User: Which surface does this minibinder cover on its target, 2-nitropropane dioxygenase (nitronate monooxygenase) from Bacteria candidate phyla?

Target sequence: MTPVDRLNELLEAERAGVETLSRLFPEARTPEMRKLFEQVRDDEAWSCAGLARSVKTLGAVMSEKKGDFAGKVMAEPTLAARLKLLNRGQMWVVKRLDALLGETLPQSVSEFLAVMKARHLANIAACDKLAESLR

Starting binder: MTDERVEALLRELEQILGEPIDDLDPSSRRQFEAFARFVSRDPRFQDPSKEALRRAALEAFVAAHRAAR

This is the structural model for those sequences.
Amino acid sequence: MTPVDRLNELLEAERAGVETLSRLFPEARTPEMRKLFEQVRDDEAWSCAGLARSVKTLGAVMSEKKGDFAGKVMAEPTLAARLKLLNRGQMWVVKRLDALLGETLPQSVSEFLAVMKARHLANIAACDKLAESLR
Amino acid sequence: MTDERVEALLRELEQILGEPIDDLDPSSRRQFEAFARFVSRDPRFQDPSKEALRRAALEAFVAAHRAAR
């Protein structure tokens, strides 16, 4: 896969991530849960914008697609299970980011991807803590 | 200063990692620096009452680095 193909794959996944968090919002029963869900969604949206810029920086055309992950998450029977599946999806993104960060890319793109990875790992830790507290 | 916070976080990351960040490949060094800058500026990690969350995030970052080696 080319770096552009990898960036577009991530863009499609992050679009699905934004939808997933929007659909999870009604289940945020406490201010703390709402704040976390908002932060994760905002990070996913921020990632979409940065991936689109990165594709443009490489002189390519961004995908117009969105992945179908949100439906899979919402099919899980409990909030804790939904958060665990969300985190598996976020780790899937981290693995792809690691592959991209091993490539020779424009510095602005590499810096964005490193921050995107950092945000995902912070969100994974927070969602793990929340899921554990729901057991 | 922001640089002082970043430096302190990099030292903490080195303790969790068990080796100097300066000994890592350039890509890994950039990723550790980006993570430290992110944590130093993100409102989630500015609250002293969120120390356990901050530490969990640092540990998760190092664990992901080790898994990618």
């Amino acid at each position: 896969m080319t770096p552009v193909d990898r960036l577009n794959e991530l863009l499609e996944a992050e679009r699905a991530g934004v939808e997933t968090l929007s659909r999870l919002f009604p289940e945020a029963r406490t201010p703390e849960m709402r704040k976390l869900f908002e932060q994760v969604r905002d990070d996913e949206a921020w990632s979409c914008a940065g991936l689109a810029r990165s594709v443009k920086t490489l002189g390519a055309v961004m995908s117009e697609k969105k992945g179908d992950f949100a439906g899979k998450v919402m099919a899980e029977p409990t909030l804790a299970a939904r958060l665990k599946l969300l985190n598996r999806g976020q780790m899937w993104v981290v693995k792809r980011l690691d592959a991209l960060l091993g490539e020779t890319l424009p510095q602005s793109v590499s810096e964005f991807l490193a921050v995107m990875k950092a945000r995902h790992l912070a969100n994974i830790a927070a969602c793990d803590k929340l899921a554990e507290s729901l057991r | 200063m922001t640089d002082e916070r970043v430096e302190a976080l990099l030292r903490e990351l080195e303790q969790i990692l068990g080796e100097p960040i300066d000994d890592l490949d350039p890509s890994s060094r950039r990723q550790f620096e980006a993570f430290a800058r992110f944590v130093s500026r993100d409102p989630r990690f500015q609250d002293p009452s969120k120390e356990a969350l901050r530490r969990a995030a640092l540990e998760a970052f190092v664990a992901a680095h080790r898994a990618a080696r």

Expert: It covers a helical face running from the target's Ala114 to Ala126, with Asp98 and Leu101 at one end and Gln39 and Asp43 at the other. The binder meets it with its second and third helices and the loop between them. Every structure and binding effect here is a computed prediction, not a measurement.

User: Characterise the effect of glutamate in place of the binder's Arg44.

Expert: Binding is predicted to suffer. This loop arginine rests against the target's Gln39, forms a salt bridge with Asp43 and hydrogen-bonds to Asn123. With glutamate, the binder has no reliable placement, plausibly because the shorter, negative side chain cannot reproduce those interactions.

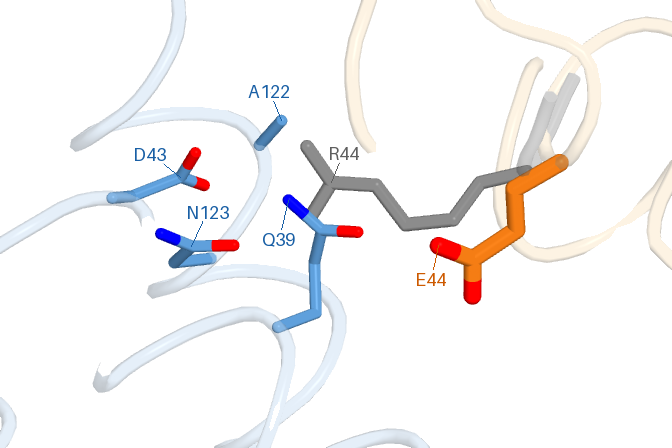
Glutamate in place of Arg44, overlaid on the earlier pose near Gln39, Asp43 and Asn123, with the old side chain gray, the new one orange and target residues blue. In every panel, a dashed line is a polar contact in that particular model; the discussion ignores those that don't recur across predictions.

User: Is tryptophan in place of Phe35 favourable or unfavourable?

Expert: Unfavourable, by prediction. Phe35, on the second helix, lies against the target's Ala118. The variant's position is uncertain, and the larger double ring may be hard to accommodate there.

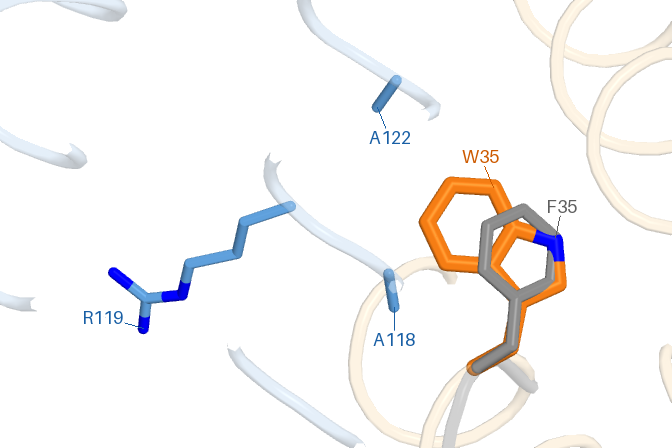
Tryptophan in place of Phe35, with the target's Ala118, Arg119 and Ala122.

User: Categorise asparagine in place of Ala64: affinity-enhancing, reducing or neutral?

Expert: Affinity-enhancing in the model. Ala64, on the third helix, touches the target's Leu121. Asparagine keeps that contact and adds a hydrogen bond to Asp98, which probably explains the gain. Elsewhere, the binder's Ala34 reaches Val115 and its Lys50 pairs with Glu32, while Arg44 loses its salt bridge to Asp43. The working design now carries Asn64.

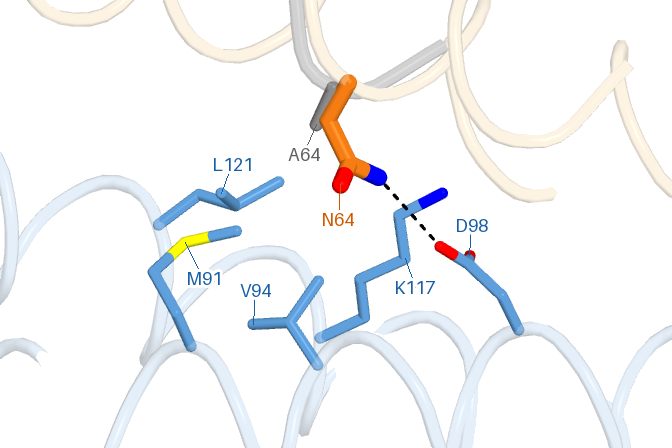
Asparagine in place of Ala64, with the target's Asp98, Lys117 and Leu121.

User: Does aspartate in place of Phe38 improve binding, or is it a liability?

Expert: It's a large predicted liability. The ring of Phe38, on the second helix, covers the target's Ala118, Arg119 and Ala122. Aspartate yields no dependable binding arrangement, likely because it removes that cover and puts a charge beside nonpolar methyl groups.

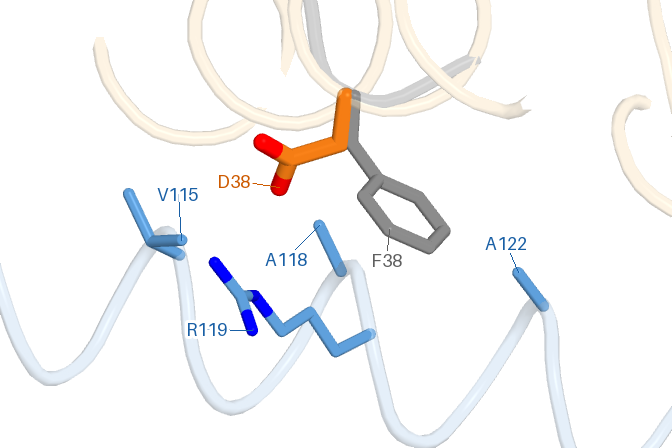
Aspartate in place of Phe38, overlaid on the earlier pose near Ala118, Arg119 and Ala122.

User: Would tyrosine in place of Phe35 hurt the binder's grip?

Expert: No, binding is expected to hold steady. Tyrosine sits against the target's Ala118 just as phenylalanine does, although the binder's Ala34 slips away from Val115. The added hydroxyl seems tolerated but brings no benefit, so Phe35 stays.

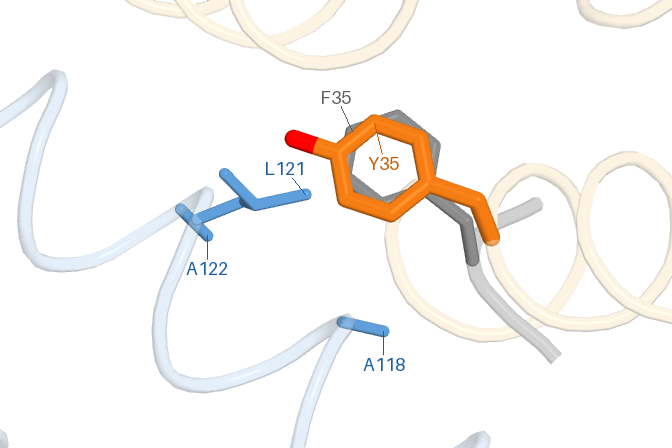
Tyrosine in place of Phe35, with the target's Ala118, Leu121 and Ala122.

User: Does binding get worse or better with isoleucine in place of Phe45?

Expert: Much worse, the prediction says. Phe45 extends from the loop onto the target's Ala122, and with isoleucine the complex is poorly defined. Both residues are hydrophobic, so the ring's reach or flat shape may be what matters.

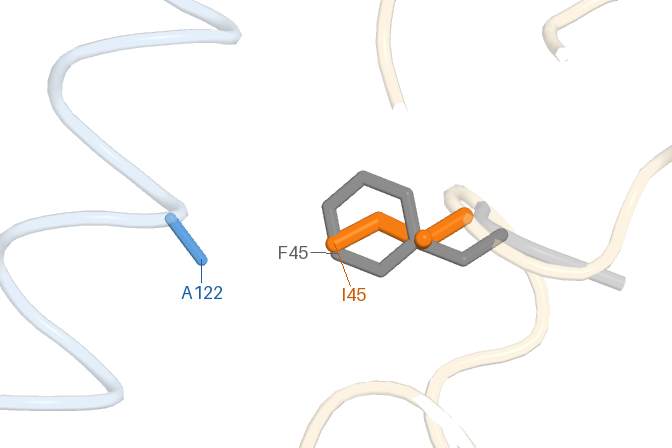
Isoleucine in place of Phe45, overlaid on the earlier pose beside Ala122.

User: What is the effect of lysine in place of Phe38?

Expert: Predicted binding suffers badly. The ring over the target's Ala118, Arg119 and Ala122 is gone, and no convincing placement emerges. Since aspartate also fares poorly, the trouble seems to be trading a ring for a charged side chain of either sign.

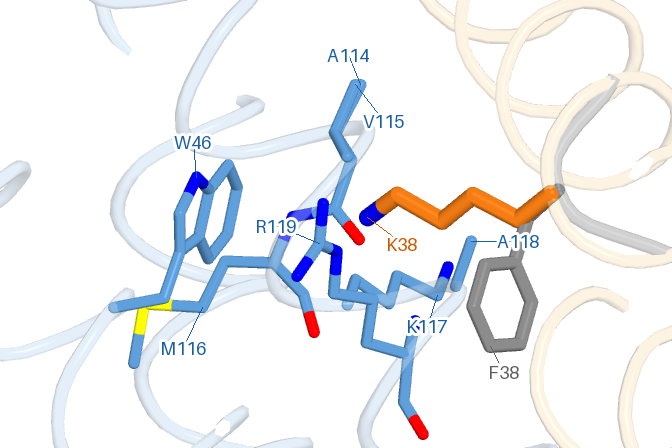
Lysine in place of Phe38, overlaid on the earlier pose near Val115, Ala118 and Arg119.

User: State whether phenylalanine in place of Gln31 is favourable or unfavourable.

Expert: Strongly unfavourable, as modelled. Gln31, on the second helix, nestles against the target's Leu101 and Ala114 and hydrogen-bonds to Lys117. Phenylalanine cannot make that bond, which may be why the binder no longer settles into a trustworthy position.

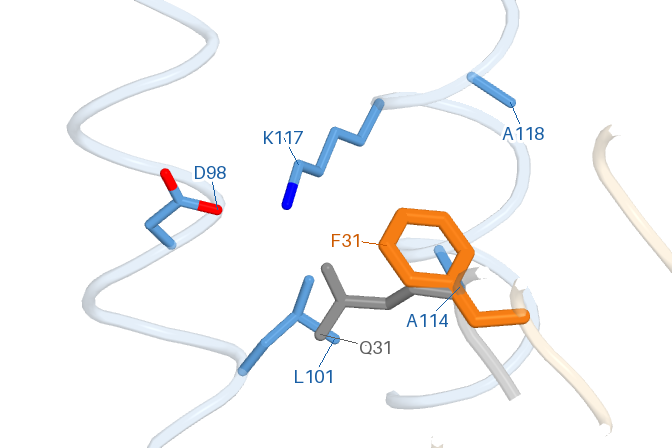
Phenylalanine in place of Gln31, with the target's Leu101, Ala114 and Lys117.

User: With Asn64 present, how would you categorise glutamate in place of Arg44?

Expert: Sharply affinity-reducing, by prediction. Here Arg44 hydrogen-bonds to the target's Gln39 and Asn123 and touches Ala126, and glutamate again leaves the docking uncertain. The Asp43 salt bridge is already absent, so arginine's value probably extends to its reach and hydrogen-bond donors.

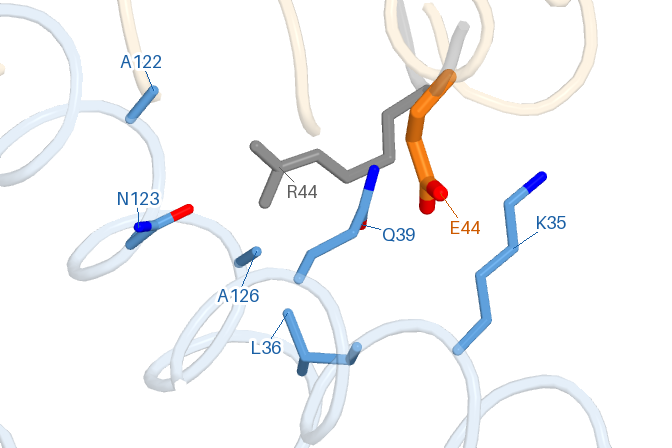
Glutamate in place of Arg44, overlaid on the earlier pose near Gln39, Asn123 and Ala126.

User: Is arginine in place of Ala60 an improvement or a liability?

Expert: It improves predicted binding greatly. Ala60, on the third helix, has no consistent contact with the target. Arginine stretches along Leu121, Ile124 and Ala125 and ends in a salt bridge with Asp128, so its hydrocarbon stem and charged tip both appear well matched. The binder's Ala34 lets go of Val115, and its Lys50 of Glu32. Arg60 joins Asn64 in the working design.

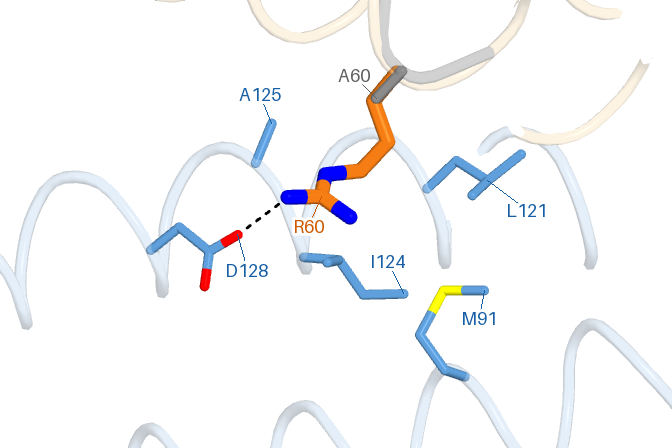
Arginine in place of Ala60, with the target's Leu121, Ile124, Ala125 and Asp128.

User: On that background, would tryptophan in place of Phe35 hurt the grip?

Expert: Yes, it is expected to weaken binding considerably. Phenylalanine touches the target's Ala118, while tryptophan spreads onto Leu121 and Ala122 as well. The contacts alone don't explain the loss, though excess bulk would fit with tyrosine being tolerated.

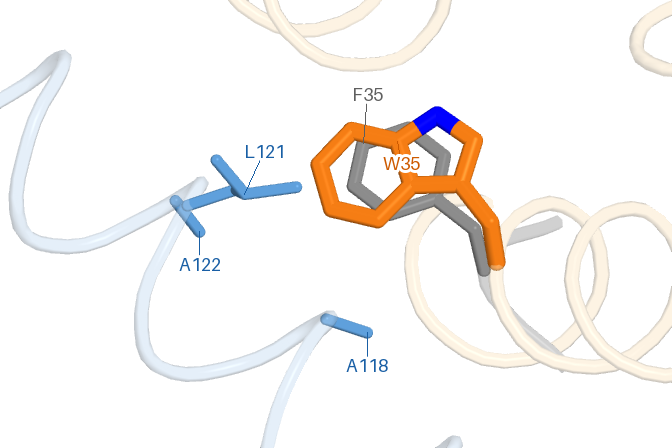
Tryptophan in place of Phe35, with the target's Ala118, Leu121 and Ala122.

User: Is binding worse or better with leucine in place of Gln31?

Expert: Far worse, according to the model. Leucine keeps the contact with the target's Leu101 and touches Ala114, but forfeits the hydrogen bond to Lys117. The binder's Asn64 bonds to that lysine instead, and its Ser27 loses a hydrogen bond to the Leu101 backbone. Together with the phenylalanine candidate, this suggests that position 31 needs its polar tip.

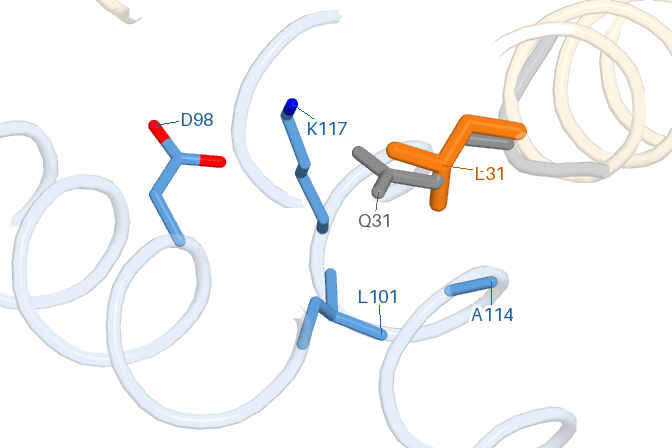
Leucine in place of Gln31, with the target's Leu101, Ala114 and Lys117.

User: Characterise the effect of isoleucine in place of Ala34.

Expert: Binding is predicted to improve. Ala34, on the second helix, reaches only the target's Ala114, whereas isoleucine also meets Glu111 and Val115, apparently filling spare room. The binder's Arg30 gains a salt bridge with Glu111, and its Ser27 gives up the bond to the Leu101 backbone. Ile34 is carried into the working design.

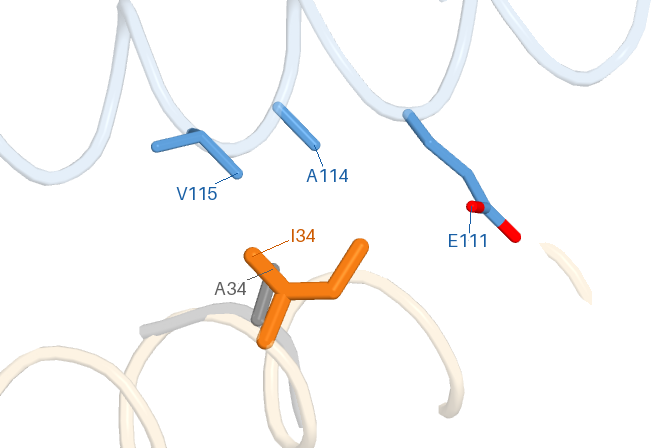
Isoleucine in place of Ala34, with the target's Glu111, Ala114 and Val115.

User: Is histidine in place of Phe38 favourable or unfavourable?

Expert: Neither; it looks neutral in the prediction. Histidine keeps the contacts with the target's Ala118 and Arg119 but drops Ala122. Unlike aspartate and lysine, it offers a flat ring, which may be the main requirement. Phe38 stays.

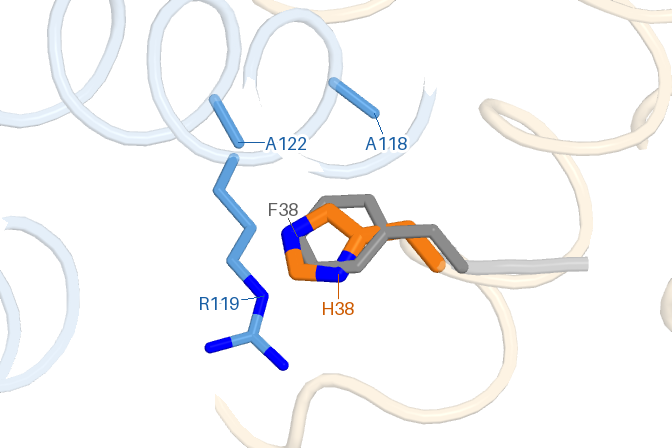
Histidine in place of Phe38, with the target's Ala118, Arg119 and Ala122.

User: Which category fits glycine in place of Ala52?

Expert: Affinity-neutral, as computed. Either residue only grazes the target's Lys129 from the third helix, so the methyl group seems to add little. The working design keeps Ala52.

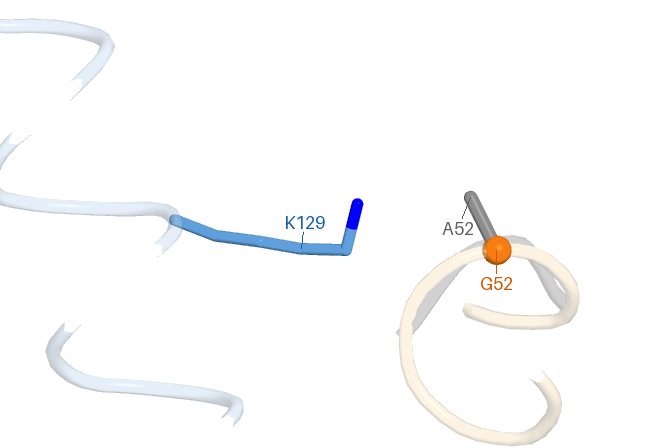
Glycine in place of Ala52, with the target's Lys129.

User: With Arg60 and Ile34 present, does glutamate in place of Arg44 help, or is it a liability?

Expert: It's a severe predicted liability. Arginine leans on the target's Gln39 and hydrogen-bonds to Asn123. Glutamate loses both and forms a salt bridge with the target's Lys35, which appears to be a poor exchange.

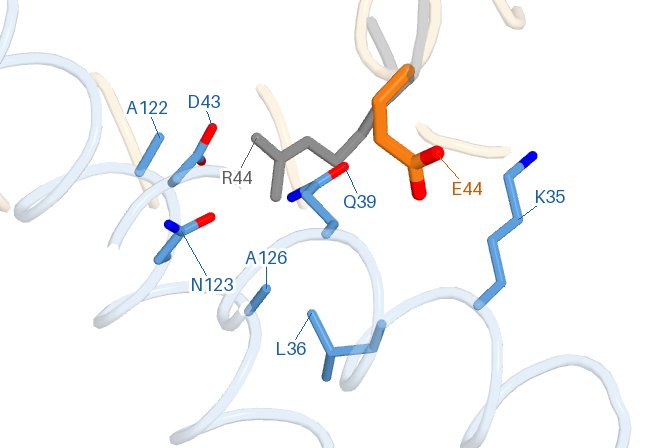
Glutamate in place of Arg44, with the target's Lys35, Gln39, Asp43 and Asn123.

User: Would valine in place of Ile34 weaken the grip?

Expert: No, modelled binding holds steady. Valine loses touch with the target's Glu111 but still meets Ala114 and Val115, suggesting that either branched side chain fills the space adequately. Ile34 remains.

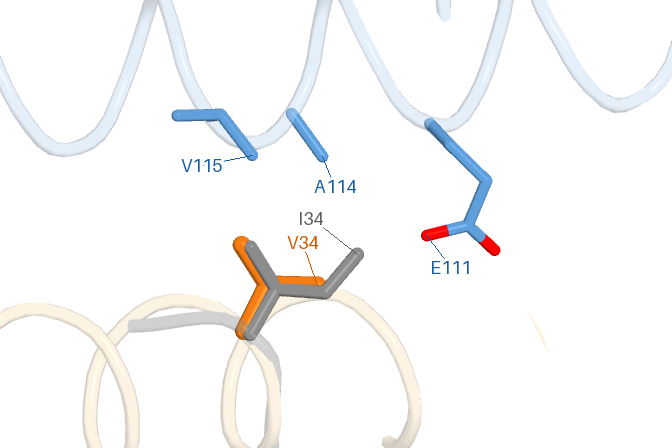
Valine in place of Ile34, with the target's Glu111, Ala114 and Val115.

User: Does lysine in place of Leu53 make binding worse or better?

Expert: Most likely neither, going by the prediction. Leu53, on the third helix, rests on the target's Ala125 and Ala126, while lysine finds no lasting partner. The binder's Ala57 gains contact with Ala122 as Phe45 loses it, and Arg44 comes near the like-charged Arg119. The contacts don't explain why this costs so little. Leu53 is retained.

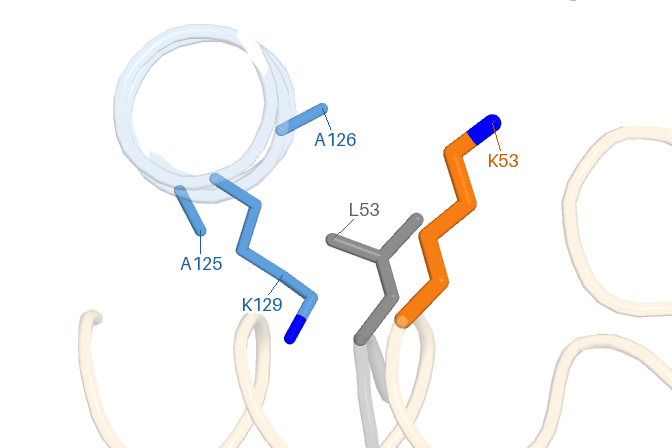
Lysine in place of Leu53, with the target's Ala125, Ala126 and Lys129.

User: What effect does leucine in place of Ala56 have?

Expert: Predicted binding is essentially unaltered. Ala56, on the third helix, just brushes the target's Ala125 and Lys129. Leucine sits more firmly against both, but the binder's Arg60 loses contact with Leu121, perhaps cancelling the gain. Ala56 stays.

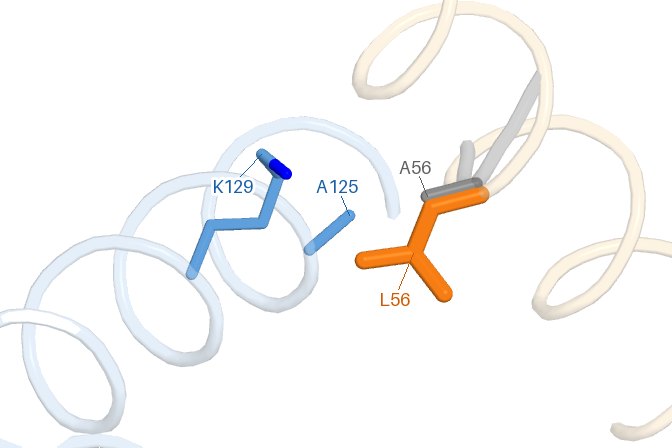
Leucine in place of Ala56, with the target's Ala125 and Lys129.

User: Which design comes out best overall?

Expert: The one with three mutations: isoleucine in place of Ala34, arginine in place of Ala60 and asparagine in place of Ala64. It is predicted to bind far better than the starting design, with a confidently modelled interface.

Its sequence is: MTDERVEALLRELEQILGEPIDDLDPSSRRQFEIFARFVSRDPRFQDPSKEALRRAALERFVANHRAAR

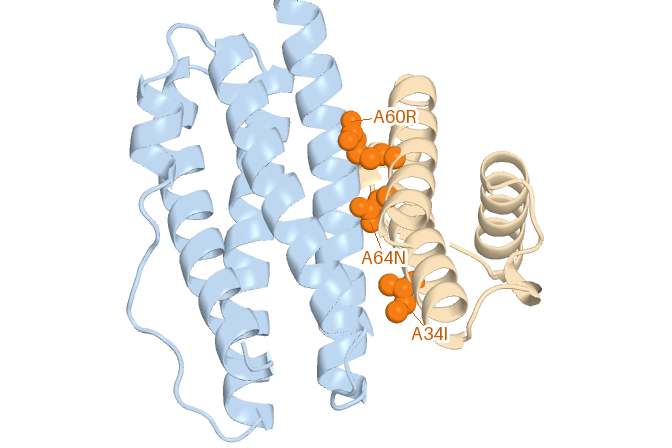
The final complex, with the target pale blue, the binder pale orange and the side chains that differ from the start as orange spheres.

User: What does this target want from a binder?

Expert: The predictions favour rings over the target's small alanines: phenylalanine or tyrosine at binder position 35 against Ala118, phenylalanine or histidine at 38 against Ala118 and Arg119, and phenylalanine at 45 against Ala122. Isoleucine or valine at 34 suits the patch formed by Ala114 and Val115.

Around that core, they favour polar side chains that reach a partner on the target: Gln31 to Lys117, Arg44 to Gln39 and Asn123, Asn64 to Asp98, and Arg60 across Leu121 and Ile124 to Asp128. Binder positions 52, 53 and 56 look more forgiving, though each has only one substitution to judge by.

They argue against aspartate or lysine at 38, tryptophan at 35, isoleucine at 45, glutamate at 44, and leucine or phenylalanine at 31.